Engineer: A cysteine, set among loops and short stretches of helix, is the most distinctive residue of this site. The target is a DJ-1/PfpI domain-containing protein from Erysipelotrichaceae, and the design is a 65-residue minibinder.

Target sequence: MKKNAIILLADGFEEIEAITPYDLLNEAGVETKLISVSDETNVTGTNGLKVIADGLLKEIDTKKADCLIIPGGAGYQILKKEQSVLDLIQSFAKQPDKVLGAICAGSSILGELGIYQGKNYTCVPGLNGDFGGHYEKVHAVIDGNLVTGISVGGAMEFAYDLVEVLCSKEKKEALERQTCTIV

Starting binder: GLSSSDLDEIEDELYGQVEMAKIELFFAKQEAKKNGESDTDVVREKRSDLEDAFQRFLDFLRRRQ

Co-folded model of the target and the binder:
Amino acid sequence: MKKNAIILLADGFEEIEAITPYDLLNEAGVETKLISVSDETNVTGTNGLKVIADGLLKEIDTKKADCLIIPGGAGYQILKKEQSVLDLIQSFAKQPDKVLGAICAGSSILGELGIYQGKNYTCVPGLNGDFGGHYEKVHAVIDGNLVTGISVGGAMEFAYDLVEVLCSKEKKEALERQTCTIV
Amino acid sequence: GLSSSDLDEIEDELYGQVEMAKIELFFAKQEAKKNGESDTDVVREKRSDLEDAFQRFLDFLRRRQ
């Protein structure tokens, strides 16, 4: 069965943290879409990259998504203030057959929601709080259906780990070789 | 002296200050653009705040070595 993912975008999203999983998951055969949380599909990244999202959060059926991905950047401030986004994150966290991914400042949103209680995770330094889990200062962490990335420098490993959880370790390694991360 | 974990905490705090300054600059630029402007006094102030935060972070990293 073919898996699919959605990446939530607000103005100020971190370009590398959103586009890396978008690119690598699609390369691995996981249909991945950029979904704007505002009323507009035009979204501007934290460093000025302009993208046209594939749809609006208010217009899609999120129950059909296998994976939800929360990027960092200045846009995390918008994401954490949107109750519909917080409700969706909580919904994915509670469903063990769904995958919840978050990176950098986006990871701090999950922490504030209490999702990391008893979990291994990573988050951008400086925005990691007392979240009740086991923080690891590494590029990316897998804990069951939860995948977290530290920041821009962990975006590749974060995306590969999402491929592992959504597909398989074999698919992840094939992708790492195909993309020359393994040489 | 300070322990390795104390230094890690200071580094993380300084890094967080850089991240927050970057966020403030982004929204200052966005607000200026909504008004048809580009390099307003607020944008320049937030850029200076970011430069100062990064310098404090860089100075700490140099001393830590």
């Amino acid at each position: 069965m073919k898996k699919n993912a959605i990446i939530l975008l607000a103005d100020g999203f971190e370009e590398i943290e959103a586009i890396t999983p978008y690119d690598l998951l699609n390369e691995a055969g996981v249909e991945t879409k950029l979904i704007s949380v505002s009323d507009e599909t035009n979204v501007t990244g934290t460093n000025g990259l302009k993208v046209i999202a594939d749809g609006l959060l208010k217009e899609i059926d999120t129950k059909k998504a296998d994976c939800l991905i929360i990027p960092g950047g200045a846009g995390y401030q918008i994401l954490k203030k949107e109750q519909s986004v917080l409700d969706l994150i909580q919904s994915f966290a509670k469903q063990p057959d769904k995958v919840l991914g978050a990176i950098c400042a986006g990871s701090s949103i999950l922490g504030e929601l209490g999702i990391y209680q008893g979990k291994n995770y990573t988050c951008v330094p400086g925005l990691n709080g007392d979240f009740g889990g086991h923080y690891e200062k590494v590029h990316a962490v897998i804990d069951g259906n939860l995948v977290t990335g530290i920041s821009v420098g962990g975006a590749m490993e974060f995306a590969y780990d999402l491929v592992e959880v959504l597909c398989s370790k074999e698919k992840k390694e094939a992708l790492e070789r195909q993309t020359c991360t393994i040489v | 002296g300070l322990s390795s974990s104390d230094l890690d905490e200071i580094e993380d705090e300084l890094y967080g200050q850089v991240e927050m300054a970057k966020i403030e600059l982004f929204f200052a630029k966005q607000e200026a653009k909504k008004n048809g402007e580009s390099d307003t006094d607020v944008v320049r102030e937030k850029r200076s705040d970011l430069e100062d935060a990064f310098q404090r972070f860089l100075d700490f990293l140099r001393r830590r070595q």

Analyst: All the structures and outcomes here are computed predictions, and none has been tested by experiment. The binder meets the target with its first helix. Each trial mutates the best design so far, which we call the template.

Engineer: The first trial is F27L. Binder F27 rests against target A74, Q77 and I78. My colleague expects the variant to bind more poorly than the template. Do you agree?

Analyst: Yes, predicted binding is weaker. Leucine finds no lasting contact, and binder Q30 loses its hydrogen bond to target D11. The smaller side chain probably cannot span the patch that the ring covers. F27 stays.

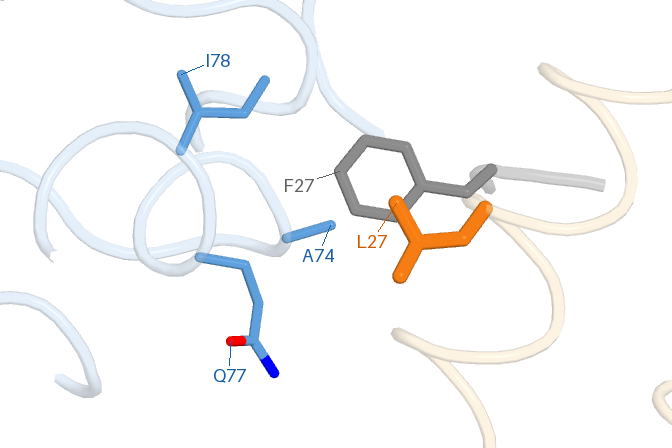
F27L beside target A74, Q77 and I78, with the old side chain gray, the new one orange and target residues blue. Dashes in these pictures mark polar contacts in a single prediction; the text goes by what most predictions agree on, which may be fewer bonds.

Engineer: Next come D12R, F26W and K33R together. Binder D12 touches target P125 and forms a salt bridge with K137. Binder F26 lies against target D11, G12, T46 and A74, and binder K33 is near the like charge of target K50. Would this variant bind less well?

Analyst: Yes, less well in the model, so the template stands. R12 keeps P125 without the salt bridge, W26 adds a hydrogen bond to the target's T46 backbone, and R33 makes no stable contact. Binder Q30 again loses its bond. Arginine near a lysine may be unfavorable, but the mutations cannot be judged separately.

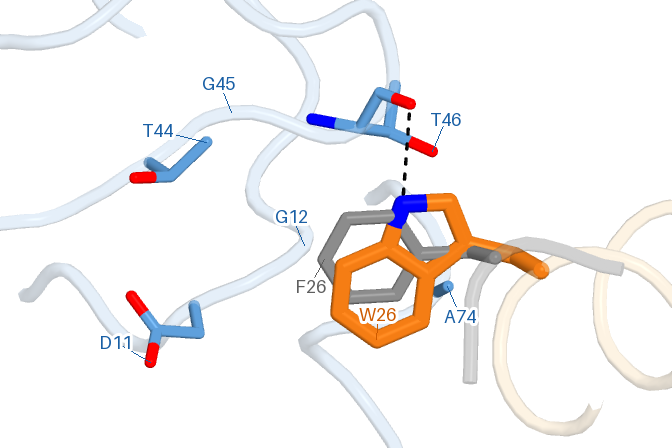
F26W among target D11, G12, T46 and A74.

Engineer: Binder E11 grazes target K137, and binder M20 just brushes target Y76, Q77 and L127. What affinity change is expected from E11W and M20T, plus K33E near target K50?

Analyst: None to speak of is predicted. W11 leans on target P125 and K137, while T20 and E33 have no steady partners. The effects may be small or may cancel, and none of these mutations is kept.

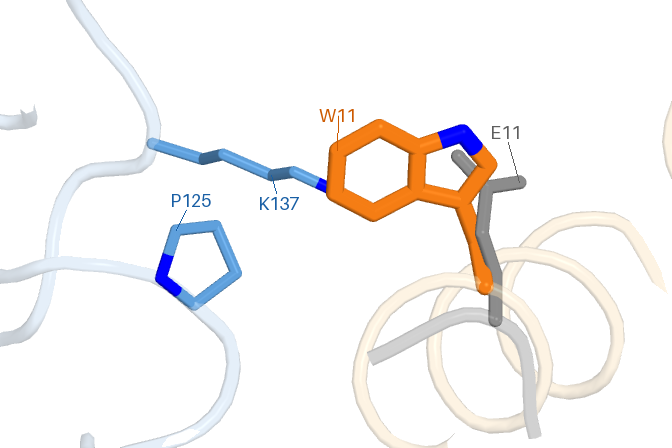
E11W next to target P125 and K137.

Engineer: Binder E19 has no consistent contact with the target. Would E19Y bind more weakly than the template, or more strongly?

Analyst: More strongly, the prediction says. The tyrosine settles against the target's cysteine, C104, along with A105, V124 and L127, and hydrogen bonds to the backbone of G73. Binder M20 also comes to rest on target Y76. The ring likely fills a vacant, largely nonpolar recess, with the hydrogen bond fixing its position. E19Y enters the template.

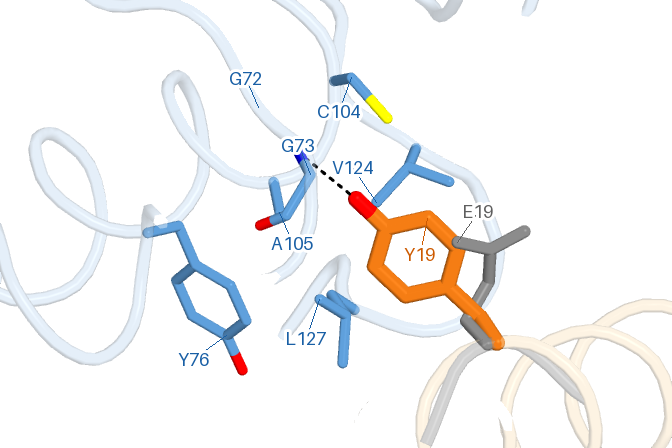
E19Y with target G73, C104, A105, V124 and L127.

Engineer: Binder I23 touches target A74 and Y76, and the binder's F26 and F27 rings also meet at A74. Would binding be better or worse after I23T, F26K and F27A?

Analyst: Far worse, as modelled. T23 keeps its neighbors and hydrogen bonds to target Q77, and K26 bonds to target T46 and N47. But K26 gives up target D11, G12 and A74, A27 loses hold altogether, and binder M20 leaves Y76. The new polar bonds apparently cannot replace so much buried surface, though no single mutation can be blamed. All are dropped.

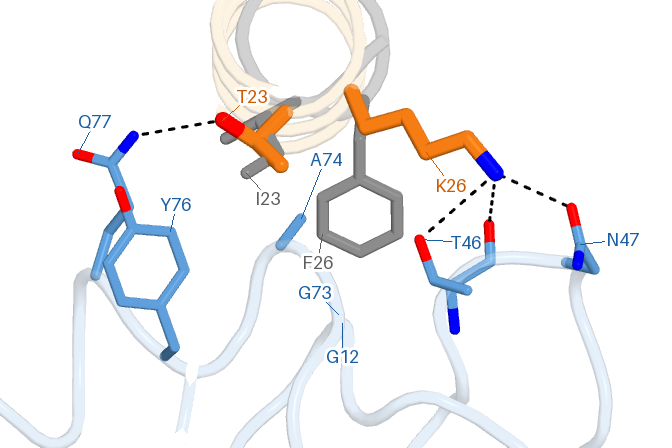
F26K and I23T near target T46, N47, A74, Y76 and Q77.

Engineer: F27L returns, now with Y19 present and F27 still on target A74, Q77 and I78. Is it better or worse than the template?

Analyst: Worse, by prediction. Leucine reaches only Q77. The same result in both backgrounds suggests that this position needs a broad side chain as well as a hydrophobic one. The template keeps F27.

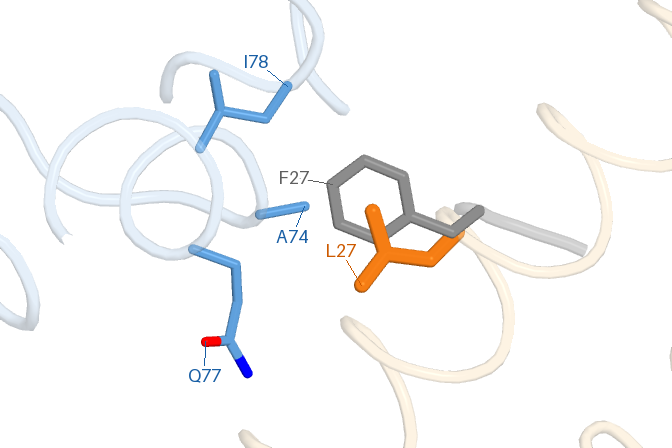
F27L alongside target A74, Q77 and I78.

Engineer: F26L replaces the ring that covers target D11, G12, T46 and A74. Is it true, as my colleague thinks, that this variant binds more poorly?

Analyst: Yes, and the computed loss is large. L26 retains only T46, and binder F27 slips off target I78, although binder D12 sits more closely against target K137. The ring at 26 seems both to cover its own patch and to support its neighbor, so it stays.

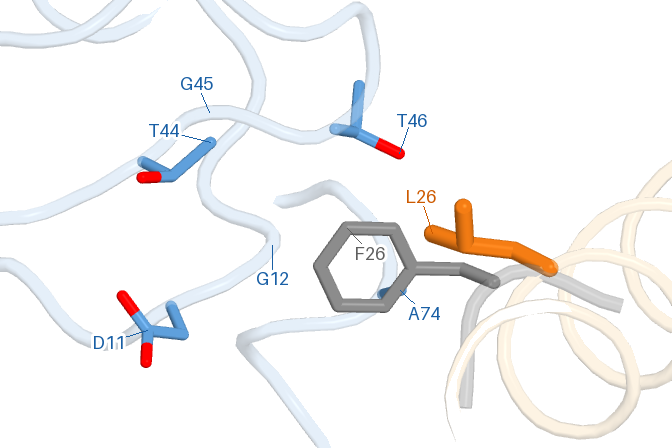
F26L facing target D11, G12, T46 and A74.

Engineer: D12A removes the carboxylate that pairs with target K137, beside P125. Would it bind less well than the template?

Analyst: No, it is predicted to bind about as well. Alanine still touches P125, while the salt bridge goes, as does binder M20's contact with target Y76. Neither seems essential, and a salt bridge can be worth little when water competes for both charges. The template is unchanged.

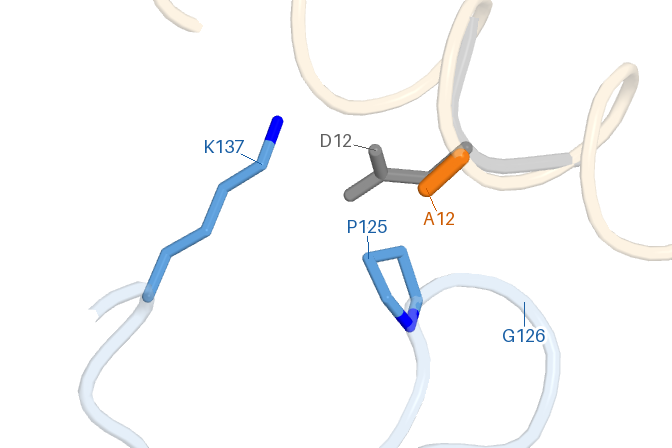
D12A beside target P125, G126 and K137.

Engineer: What is the expected affinity change for D12L, replacing the same aspartate at target P125 and K137?

Analyst: A large decrease is expected, so D12 remains. Leucine touches P125, but binder M20 loses both target Y76 and L127. The missing salt bridge cannot be the whole reason, since alanine also lacks it. A branched, nonpolar side chain may shift the helix, but the contacts do not fully explain a loss this large.

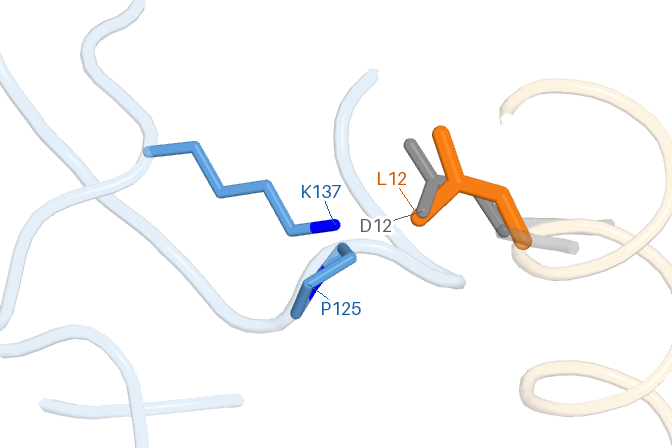
D12L next to target P125 and K137.

Engineer: And with D12N at that P125 and K137 contact, would binding be weaker or stronger?

Analyst: Probably neither, as the predictions are roughly equal. Asparagine holds P125 and hydrogen bonds to K137, which again suggests that the negative charge is optional. The mutation is not adopted.

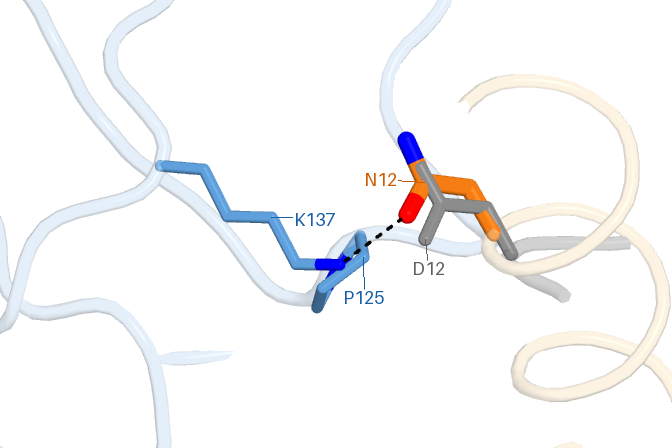
D12N with target P125 and K137.

Engineer: Back to binder F27, on target A74, Q77 and I78. Would the binder do better or worse after F27W?

Analyst: Neither, modelled binding is similar. Tryptophan covers A74 and I78 and hydrogen bonds to Q77, while binder M20 loses target Y76. Either aromatic ring appears to supply the reach that leucine lacks. F27 is retained.

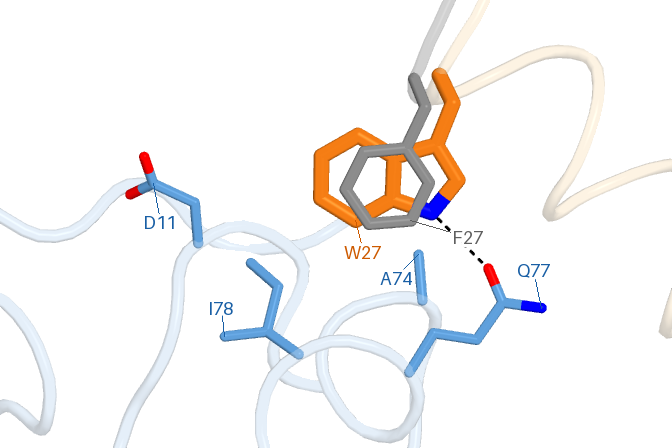
F27W among target D11, A74, Q77 and I78.

Engineer: In the template, binder Y15 lies against target V124. Would Y15H bind better or worse?

Analyst: Better than the template, according to the model. Histidine rests on target P125 instead, and binder M20 parts from target Y76. The smaller ring may fit this loop more comfortably, though that exchange of contacts does not clearly explain the gain. Y15H is carried forward.

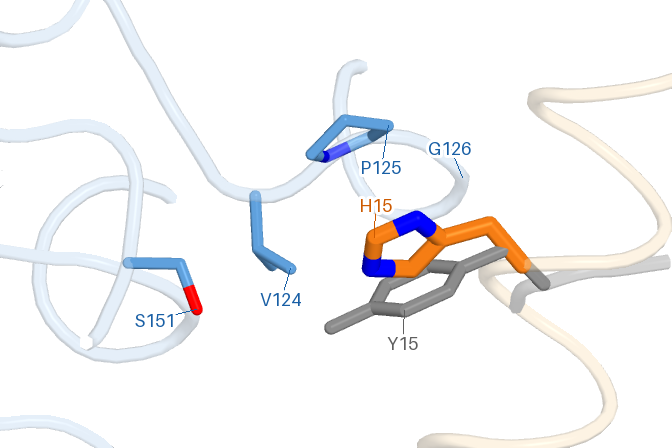
Y15H beside target V124, P125, G126 and S151.

Engineer: Binder D49, on the second helix, has no regular contact with the target. My colleague thinks D49N binds more poorly. What is your opinion?

Analyst: No, predicted binding is comparable. N49 also stays clear of the target, which probably explains the indifference, although binder M20 regains target Y76. The template keeps D49.

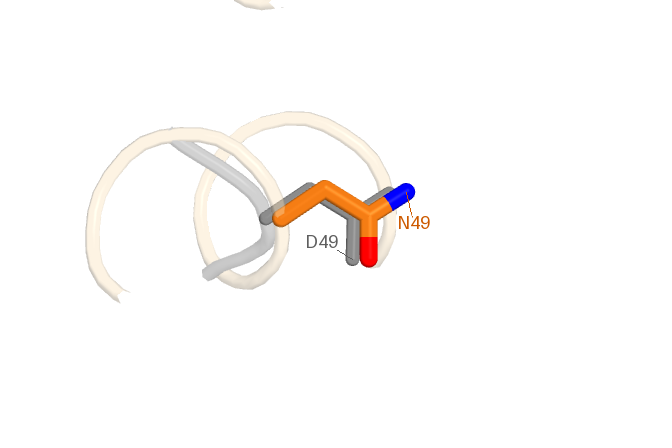
D49N, with no target residue near enough to be drawn.

Engineer: Binder M20 currently touches target L127. Would M20L bind less well?

Analyst: No, about as well in the prediction. Leucine makes the same contact, so either nonpolar side chain seems adequate. M20 stays.

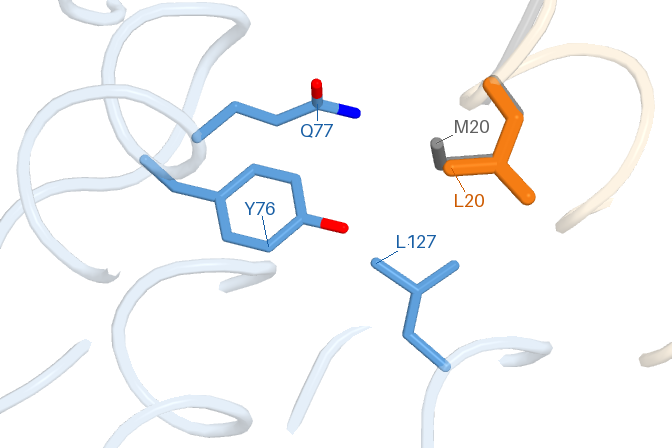
M20L near target Y76, Q77 and L127.

Engineer: Now I23V, F26W and L50F. Binder I23 meets target A74 and Y76, binder F26 covers target D11, G12, T46 and A74, and binder L50 has no steady target partner. What affinity change is expected?

Analyst: An increase is predicted, and all three join the template. V23 keeps only A74, W26 holds the old ring's contacts and hydrogen bonds to the T46 backbone, and F50 stays off the target. Binder M20 regains target Y76, and binder K33 is no longer close to target K50. The added bond and reduced repulsion may help, but F26W also appears in the earlier, unfavorable combination with D12R and K33R, and no trial isolates it.

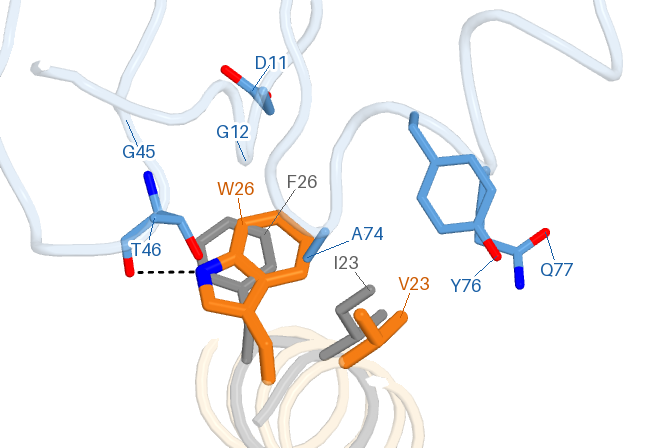
F26W and I23V with target D11, G12, T46, A74 and Y76.

Engineer: On this template, binder D12 still touches target P125 and pairs with K137. Would D12N now be weaker or stronger?

Analyst: Probably neither, with computed binding roughly equal. N12 contacts both residues, hydrogen bonds to K137 and makes a backbone bond with target G126. Binder E11 forms a salt bridge with K137, and binder G16 makes a backbone bond with P125. These additions may merely offset the lost charge pair, so D12 stays.

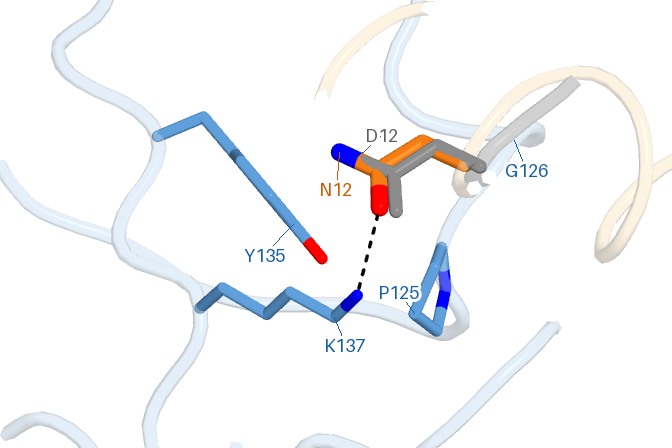
D12N among target P125, G126, Y135 and K137.

Engineer: Which design is best overall?

Analyst: The one carrying Y15H, E19Y, I23V, F26W and L50F. It is predicted to bind far better than the starting design, and its interface is modelled with confidence.

Final binder: GLSSSDLDEIEDELHGQVYMAKVELWFAKQEAKKNGESDTDVVREKRSDFEDAFQRFLDFLRRRQ

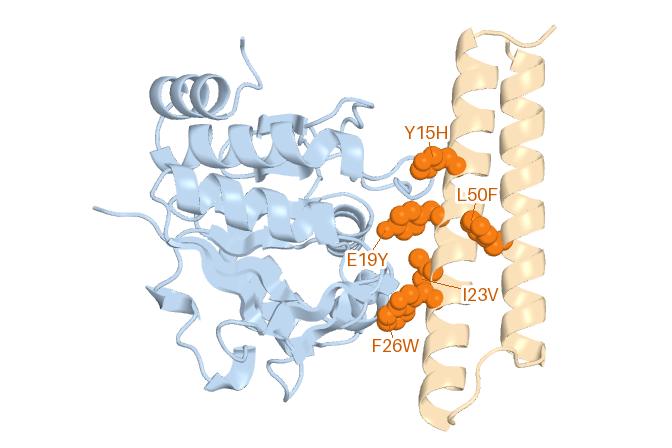
The whole final complex, with the target pale blue, the binder pale orange and the side chains that differ from the start as orange spheres.

Engineer: So what does this target want from a binder?

Analyst: The predictions favor a row of rings along one helix. Tyrosine at binder position 19 reaches the recess at target C104 and bonds to the G73 backbone. Histidine is preferred to tyrosine at 15, where it rests on target P125 and, in the final design, bonds to its backbone. Positions 26 and 27 suit phenylalanine or tryptophan, with 26 covering the target's D11, G12 and T46 loops and 27 covering its A74, Q77 and I78.

Between the rings, the favored side chains are nonpolar: methionine or leucine at 20 against target L127, and isoleucine or valine at 23 against target A74. Position 12 accepts aspartate, asparagine or alanine. The predictions argue against leucine at 12, 26 or 27, and against trading broad aromatic contact for extra hydrogen bonds.